Biochemist: Which surface does this nanobody cover on the large ribosomal subunit protein bL21 of Polynucleobacter necessarius subsp. necessarius?

The target: MYAVIKTGGKQYKVAAGEKLKIEQIPAEIGSEITLDQVLAVGESASLKLGDPLVNGAAVMATVVSQGRHDKVTIFKMRRRKHYQKHQGHRQNFTEILINTIKA

The starting nanobody: QVQLVESGGGLVRTGGSLRLSCAASGSSVSMNIVKWYRQAPGLQREWIATIFDDGRTYYASSVEGRFTGSRENEETVYLYLNNLEPEDTAVYYCEVIDFEASEPYWGQGTQVTVSS

Structure prediction before any mutation:
């Protein structure tokens, strides 16, 4: 079973046990979040499409990490001196682990 | 049929310690994520700890430094409660998330009472 969810203006195809990085959500690491903007739910040979959302569907997930794209210790000082390498796009993310899909 | 049983609750004095357990029995279950919650009388259920299958553990700020979760084996998880305070009085529940299951499994709860 998989779902297509919308969060932070982006869509994601997810299944239980998958990890993915999404637009940051303020939540404690280890806590549960509910992603209730479900656009579709699919299983093998069948697909349930929302209009625009699948009623009663939700995706439960556990927060695994909160961060910005990585490598905190290696280049902080040196990158500051040469910051124009990445023109203003280091985005914050929340990494989640999909618990269950309620359809 | 999967059956989750919490145990190890009881009456303790302030500053005391308890070890809670969450054990699965019956049919095969994968303890992919184990979470601990508590519910004090008249309050909403509160998340307190998460134990991932890779051994990582995370805690709510209200219990961090005092509570420790660990996996004993594939069927049993512990929560060690140290330096207990009266505010820790609650029914403690485990939730088991199995990625092959359609819903999480819940235990019946174990009462922890901390007296002054």
């Amino acid at each position: 079973m998989y779902a297509v969810i919308k969060t932070g203006g982006k869509q994601y195809k997810v299944a239980a046990g998958e990890k993915l990085k999404i637009e940051q959500i303020p939540a404690e690491i280890g806590s549960e979040i509910t992603l209730d903007q479900v656009l579709a739910v699919g299983e093998s040979a069948s697909l349930k499409l929302g209009d625009p959302l699948v009623n009663g569907a939700a995706v439960m997930a556990t927060v695994v990490s909160q961060g910005r794209h990585d490598k905190v210790t290696i280049f902080k000082m040196r990158r500051r001196k040469h910051y124009q390498k990445h023109q203003g796009h280091r985005q914050n993310f929340t990494e989640i682990l999909i618990n269950t899909i309620k359809a | 049929q999967v059956q989750l049983v919490e145990s190890g609750g009881g009456l303790v004095r302030t500053g005391g310690s308890l070890r809670l357990s969450c054990a699965a029995s019956g049919s095969s279950v994968s303890m992919n994520i184990v979470k601990w919650y508590r519910q004090a009388p008249g309050l909403q259920r509160e998340w307190i700890a998460t134990i991932f299958d890779d051994g990582r553990t995370y805690y709510a700020s209200s219990v961090e430094g005092r509570f420790t979760g660990s996996r004993e084996n594939e069927e049993t998880v512990y929560l060690y409660l140290n330096n207990l305070e009266p505010e820790d009085t609650a029914v403690y529940y485990c939730e088991v998330i199995d990625f092959e299951a359609s819903e999480p499994y819940w235990g019946q709860g174990t009462q922890v009472t901390v007296s002054s």

Structural biologist: It covers several strands and adjoining loops, including target residues Ala16 to Lys19, Glu28 to Glu32, Thr62, Val64 and Leu97 to Ile101. Numbering is sequential along each chain, not by antibody convention. Every structure and binding effect here comes from computation rather than experiment.

Biochemist: Each round mutates the incumbent, the best binder so far. Does p.Phe99Gly increase binding, decrease it or leave it unchanged?

Structural biologist: Predicted binding decreases sharply. Binder Phe99, in CDR3, rests against target Ala16, Gly17, Leu97 and Asn99. Glycine removes the ring bridging those two segments, which probably explains why no reliable complex emerges.

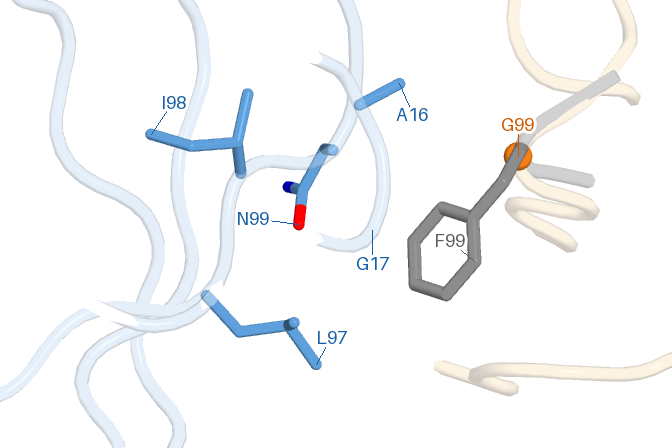
The p.Phe99Gly site on the earlier pose, with the old residue gray, the new orange, and target Ala16, Gly17, Leu97 and Asn99 blue. Dashes in these pictures mark polar contacts in a single prediction; the discussion ignores those that don't recur across predictions.

Biochemist: Is binding lost, gained or preserved with p.Arg56Lys + p.Phe99Val?

Structural biologist: Modelled binding declines steeply, with no convincing placement. Lysine keeps CDR2's positive charge, previously near target Lys19, while valine may be too short to replace the ring. Their effects can't be separated.

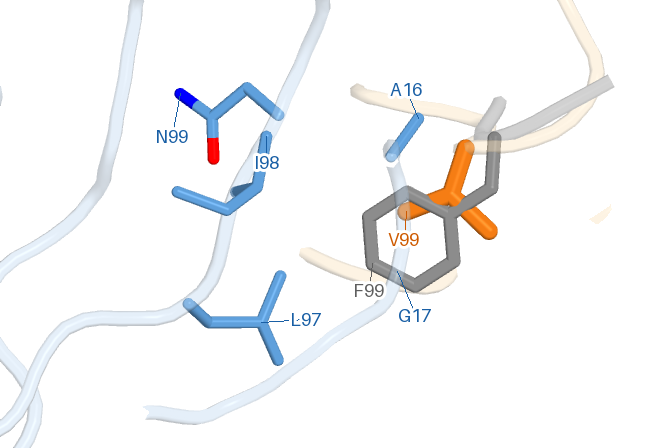
The p.Phe99Val site with target Ala16, Gly17, Leu97 and Asn99.

Biochemist: Summarise the consequence of p.Glu100Lys + p.Pro104Ala.

Structural biologist: Enhanced predicted binding, so this becomes the incumbent. Binder position 100 has no stable contact before or after, and position 104 still only grazes target Thr100. Between them, however, binder Ser102 gains a hydrogen bond to the target's Ile101 backbone. Removing proline's constraint or reversing the charge might let CDR3 settle differently.

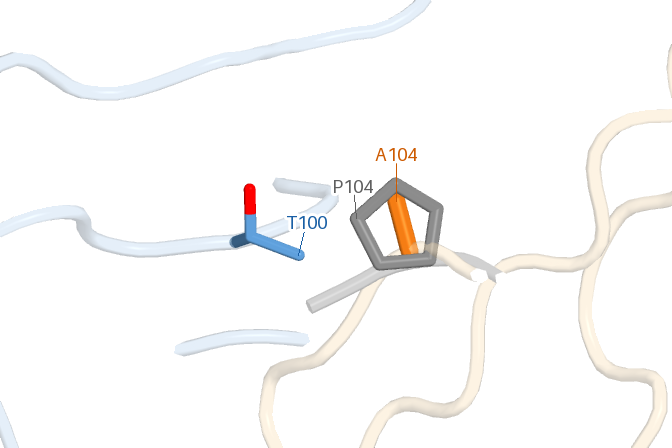
The p.Pro104Ala site with target Thr100.

Biochemist: Is p.Phe52Tyr affinity-enhancing, reducing or neutral?

Structural biologist: Strongly affinity-reducing, by prediction. Binder Phe52, in CDR2, lies against target Thr62, Val64 and Leu97, whereas the variant has no dependable binding mode. That largely nonpolar patch may lack room or a partner for the added hydroxyl.

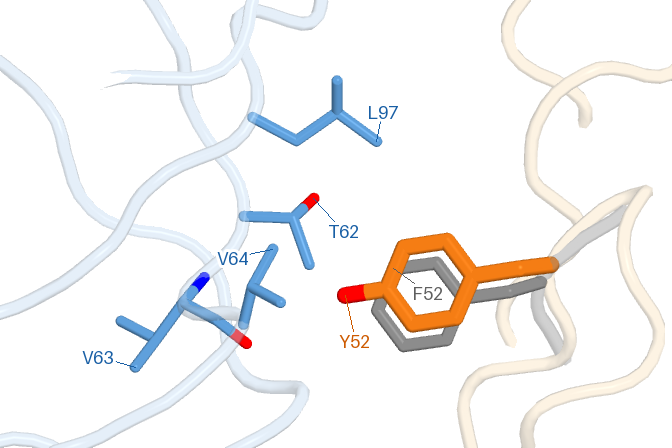
The p.Phe52Tyr site with target Thr62, Val64 and Leu97.

Biochemist: How would you classify the effect of p.Lys35Thr?

Structural biologist: Computed binding is greatly decreased. The incumbent's Lys35, in CDR1, leans on target Thr62 and hydrogen-bonds to both it and the Gly30 backbone. Threonine is probably too short to reach, and the variant's placement is uncertain.

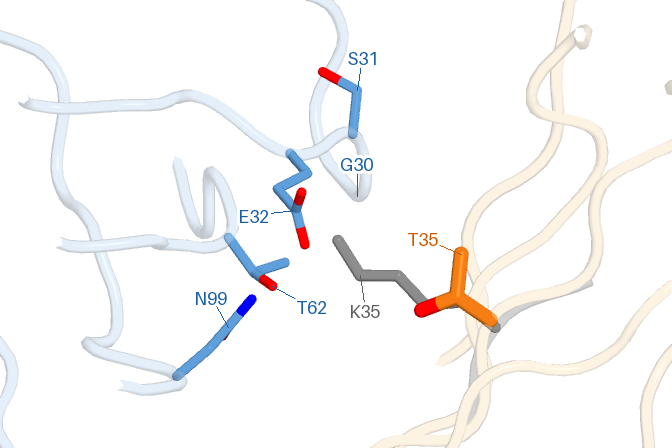
The p.Lys35Thr site on the earlier pose, with target Gly30, Glu32 and Thr62.

Biochemist: Does p.Thr50His + p.Phe52Met lose, gain or preserve binding?

Structural biologist: Predicted binding falls a long way, leaving no trustworthy complex. Binder Thr50, in CDR2, sits against target Gly30 and hydrogen-bonds to its backbone. Histidine may crowd that close approach, while flexible methionine replaces the ring on the nonpolar patch. Either could be responsible.

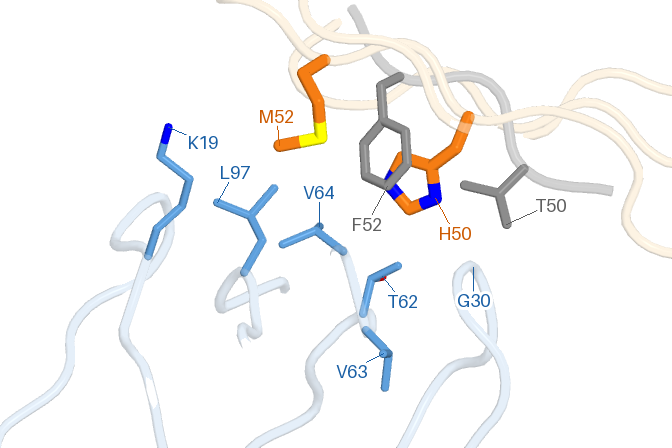
The p.Thr50His + p.Phe52Met sites with target Gly30, Thr62, Val64 and Leu97.

Biochemist: Sum up p.Thr50Leu + p.Tyr58Arg.

Structural biologist: Much reduced binding in the model. Leucine lacks the hydroxyl for target Gly30 and merely brushes Thr62 and Val64. Arginine trades the CDR2 tyrosine's packing against target Ile29 for a glancing contact with Val64. Binder Trp47, in the framework, loses target Glu28, Ser31 and its Gly30 hydrogen bond. It picks up Ile29, and binder Ser102 meets target Thr100, suggesting a shifted interface.

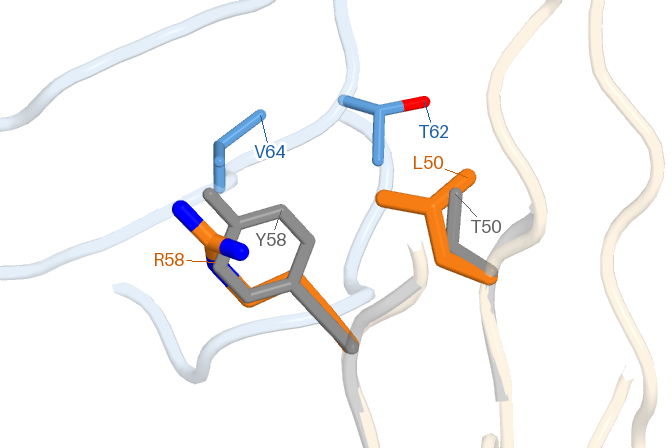
The p.Thr50Leu + p.Tyr58Arg sites, with the old binder laid onto the new pose beside target Thr62 and Val64.

Biochemist: Which affinity category fits p.Lys35Gln + p.Glu95Lys?

Structural biologist: Roughly neutral, as computed, so the incumbent stays. Glutamine keeps the bond to the target's Gly30 backbone but gives up Thr62. In CDR3, lysine turns a like-charge pairing with target Glu32 into a salt bridge. Gain and loss may cancel, though neither mutation appears alone.

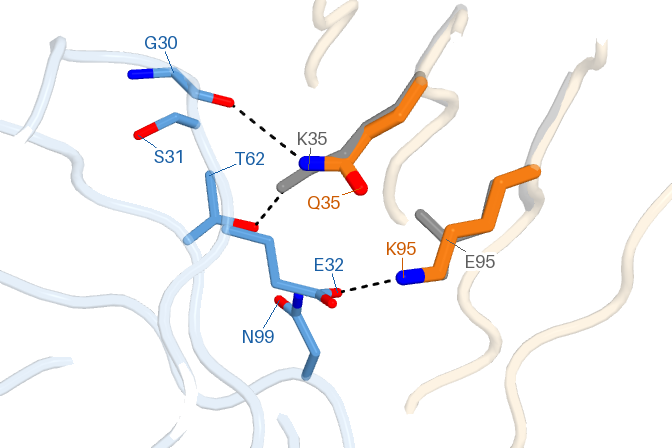
The p.Lys35Gln + p.Glu95Lys sites with target Gly30, Glu32 and Thr62.

Biochemist: Is binding increased, decreased or unchanged by p.Thr50Ser?

Structural biologist: Decreased, in the prediction. Serine keeps a hydroxyl yet loses target Gly30, only skimming Leu97. Binder Phe99 also leaves target Ala16 and Asn99, and binder Ser102 loses its bond to target Ile101. Threonine's methyl may orient the hydroxyl and help seat the whole nanobody.

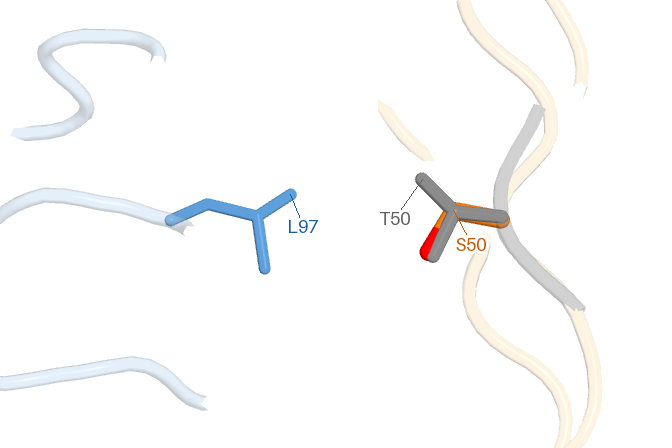
The p.Thr50Ser site, with the old binder laid onto the new pose beside target Leu97.

Biochemist: With p.Arg56Phe, is binding lost, gained or kept?

Structural biologist: Expected binding declines markedly. The charge near target Lys19 disappears, phenylalanine finds no lasting partner, and binder Tyr58 gains a hydrogen bond to the target's Val64 backbone. These contacts don't explain the decline.

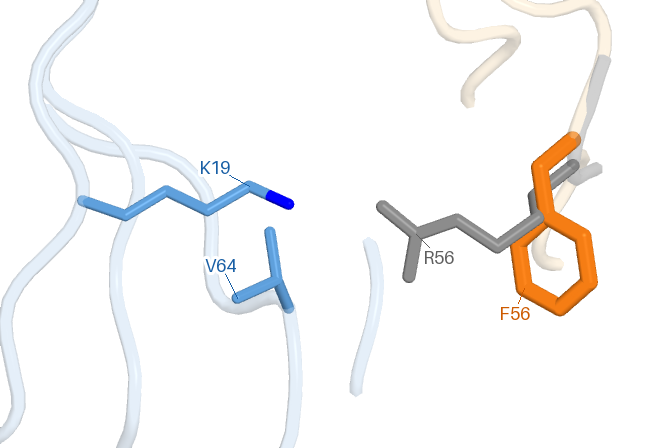
The p.Arg56Phe site with target Lys19 and Val64.

Biochemist: What is the consequence of p.Ile97Leu?

Structural biologist: Greatly reduced predicted binding. Binder Ile97, in CDR3, presses against target Asn99, but the leucine variant can't be placed reliably. Since the two are isomers, the position of the branch probably matters to the fit or the loop's shape.

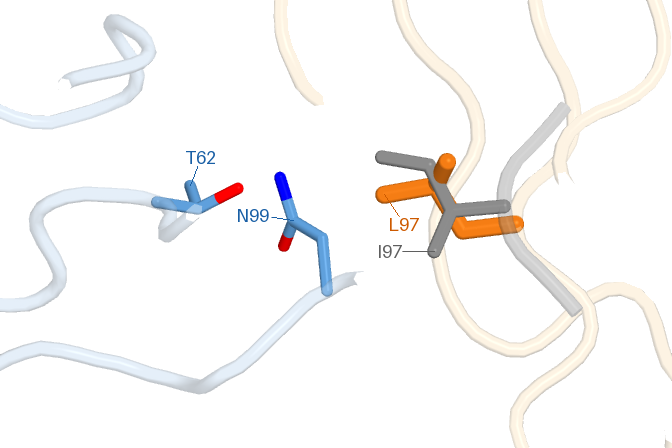
The p.Ile97Leu site with target Thr62 and Asn99.

Biochemist: Categorise p.Phe99His + p.Ser102Leu.

Structural biologist: Strongly affinity-reducing in the model, with no settled arrangement. Histidine offers a more polar ring to the target's Ala16 and Leu97 patch, and leucine's side chain can't hydrogen-bond to target Ile101. Both could contribute.

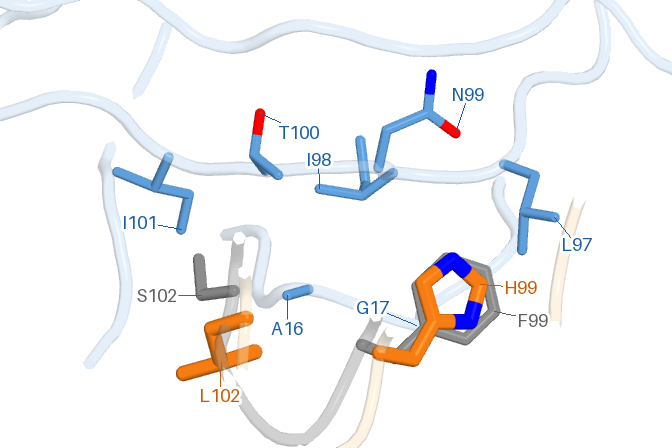
The p.Phe99His + p.Ser102Leu sites with target Ala16, Leu97, Asn99 and Ile101.

Biochemist: Does p.Ser102Tyr move binding up, down or neither?

Structural biologist: Down, by prediction. Tyrosine rests on target Ala16 instead of bonding to the Ile101 backbone. Binder Lys35 gains a salt bridge to target Glu32, and binder Phe99 reaches target Ile98, but these apparently don't compensate.

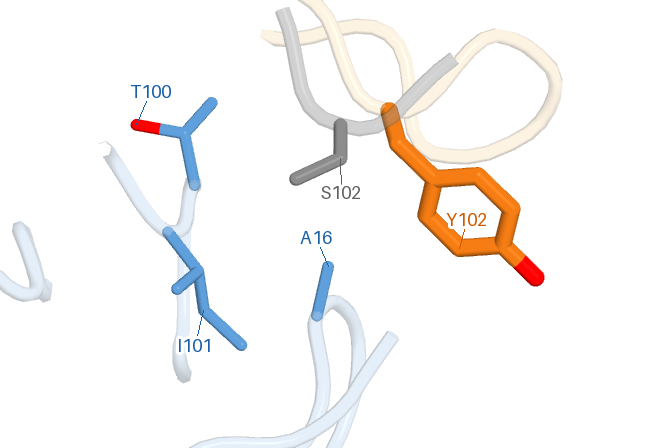
The p.Ser102Tyr site with target Ala16, Thr100 and Ile101.

Biochemist: Is binding gained, preserved or lost with p.Thr50Tyr + p.Phe99Met?

Structural biologist: Computed binding drops heavily, and no credible complex forms. Tyrosine may be too bulky for threonine's place against target Gly30, while methionine lacks the flat face that covered target Gly17 and its neighbours. Neither effect is isolated.

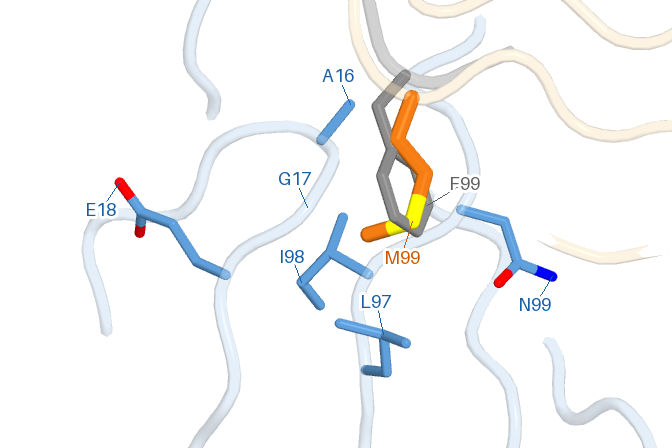
The p.Phe99Met site on the earlier pose, with target Ala16, Gly17, Leu97 and Asn99.

Biochemist: How would you summarise p.Ala104Leu?

Structural biologist: Much weaker predicted binding, without a well-defined orientation. Binder Ala104 hardly meets target Thr100, so lost contact explains little. A larger side chain might crowd this edge or reshape CDR3.

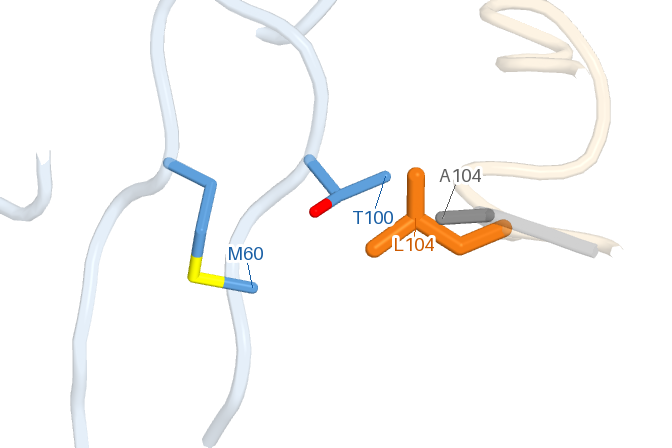
The p.Ala104Leu site with target Met60 and Thr100.

Biochemist: Is p.Tyr58Trp + p.Ser102Ala enhancing, reducing or neutral?

Structural biologist: It greatly reduces modelled affinity. Tryptophan keeps the packing against target Ile29, which binder Trp47 now joins. Alanine loses the bond to target Ile101 and only brushes Ala16 and Thr100, while binder Phe99 slips off target Asn99. A loosened CDR3 is plausible, but the larger ring may also matter.

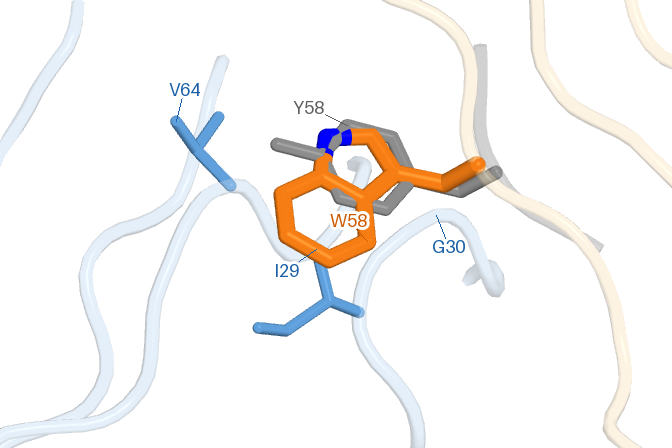
The p.Tyr58Trp site with target Ile29, Gly30 and Val64.

Biochemist: Classify the effect of p.Ser102Asn.

Structural biologist: Predicted binding increases, and the mutation joins the incumbent. Asparagine retains serine's hydrogen bond to the target's Ile101 backbone and adds packing against Thr100. Its longer side chain seems to fill more space while still satisfying that backbone.

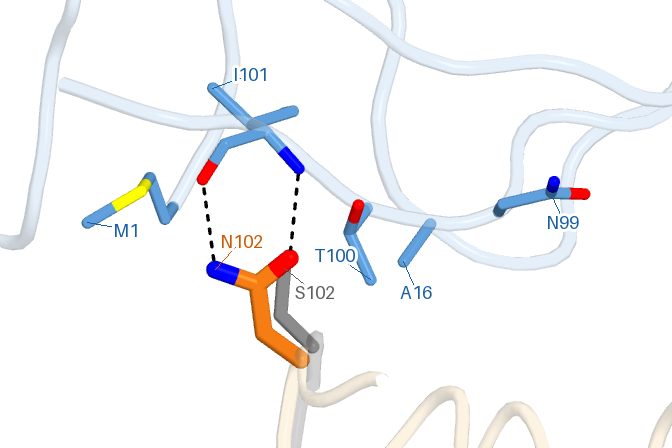
The p.Ser102Asn site with target Ala16, Thr100 and Ile101.

Biochemist: Is binding lost, gained or preserved with p.Phe52Leu?

Structural biologist: It's gained in the prediction, making this the incumbent. The ring lay against target Thr62, Val64 and Leu97, whereas leucine only grazes the latter two. Meanwhile, binder Tyr58 gains packing against target Gly30 and a hydrogen bond to the Val64 backbone. A smaller nonpolar residue may let CDR2 seat better, although that same bond accompanied the decline with p.Arg56Phe.

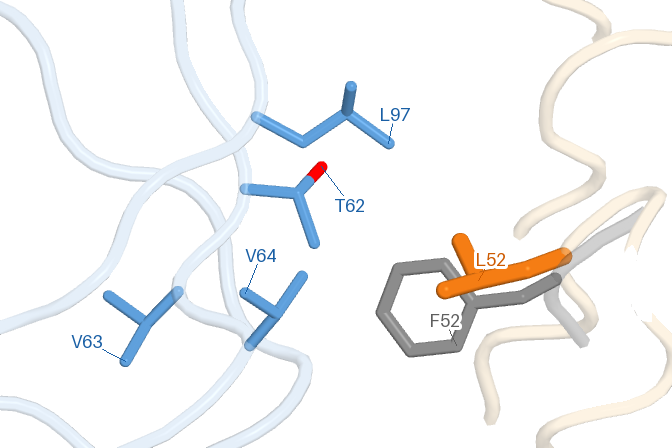
The p.Phe52Leu site with target Thr62, Val64 and Leu97.

Biochemist: Which design comes out best overall?

Structural biologist: The one carrying p.Phe52Leu + p.Glu100Lys + p.Ser102Asn + p.Pro104Ala. Its predicted binding is far better than the starting design's, and its interface is modelled with confidence.

Its sequence: QVQLVESGGGLVRTGGSLRLSCAASGSSVSMNIVKWYRQAPGLQREWIATILDDGRTYYASSVEGRFTGSRENEETVYLYLNNLEPEDTAVYYCEVIDFKANEAYWGQGTQVTVSS

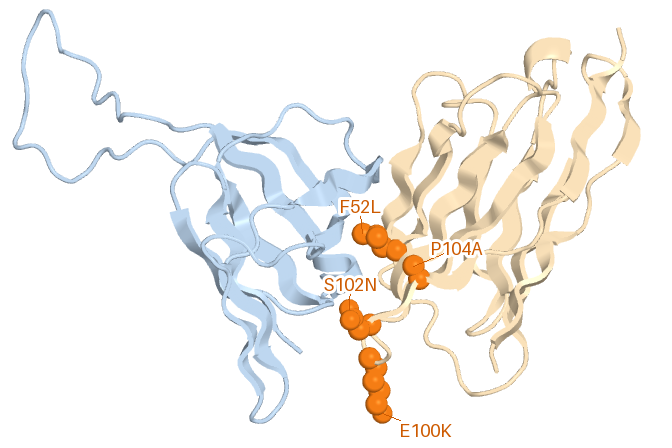
The final complex, with the target pale blue, the binder pale orange and side chains that differ from the start as orange spheres.

Biochemist: What does this target want from a binder?

Structural biologist: The predictions favor hydrogen bonds to its backbone, surrounded by closely fitted packing. Target Gly30 is served by binder Thr50 and a long donor at binder position 35, where lysine also engages target Thr62. Binder Trp47 and Tyr58 cover target Glu28 to Ser31, and the binder's Ser61 backbone bonds to target Glu28.

In CDR3, they favor Ile97 against target Asn99, phenylalanine at binder position 99 across target Ala16, Gly17, Leu97 and Asn99, and a compact polar residue at binder position 102, preferably asparagine, for target Thr100 and Ile101. Binder Lys100 and Ala104 are supported as a pair, and leucine is the best residue tried at binder position 52.

They disfavor shortening binder Lys35 to threonine, replacing Thr50 or Phe99, or putting tyrosine at 52 or bulk at 102 or 104, though some of that evidence comes from paired mutations. Even apparently safe changes need caution: swapping binder Ile97 for its isomer, or Arg56 for phenylalanine despite the nearby like charge, sharply lowers predicted binding.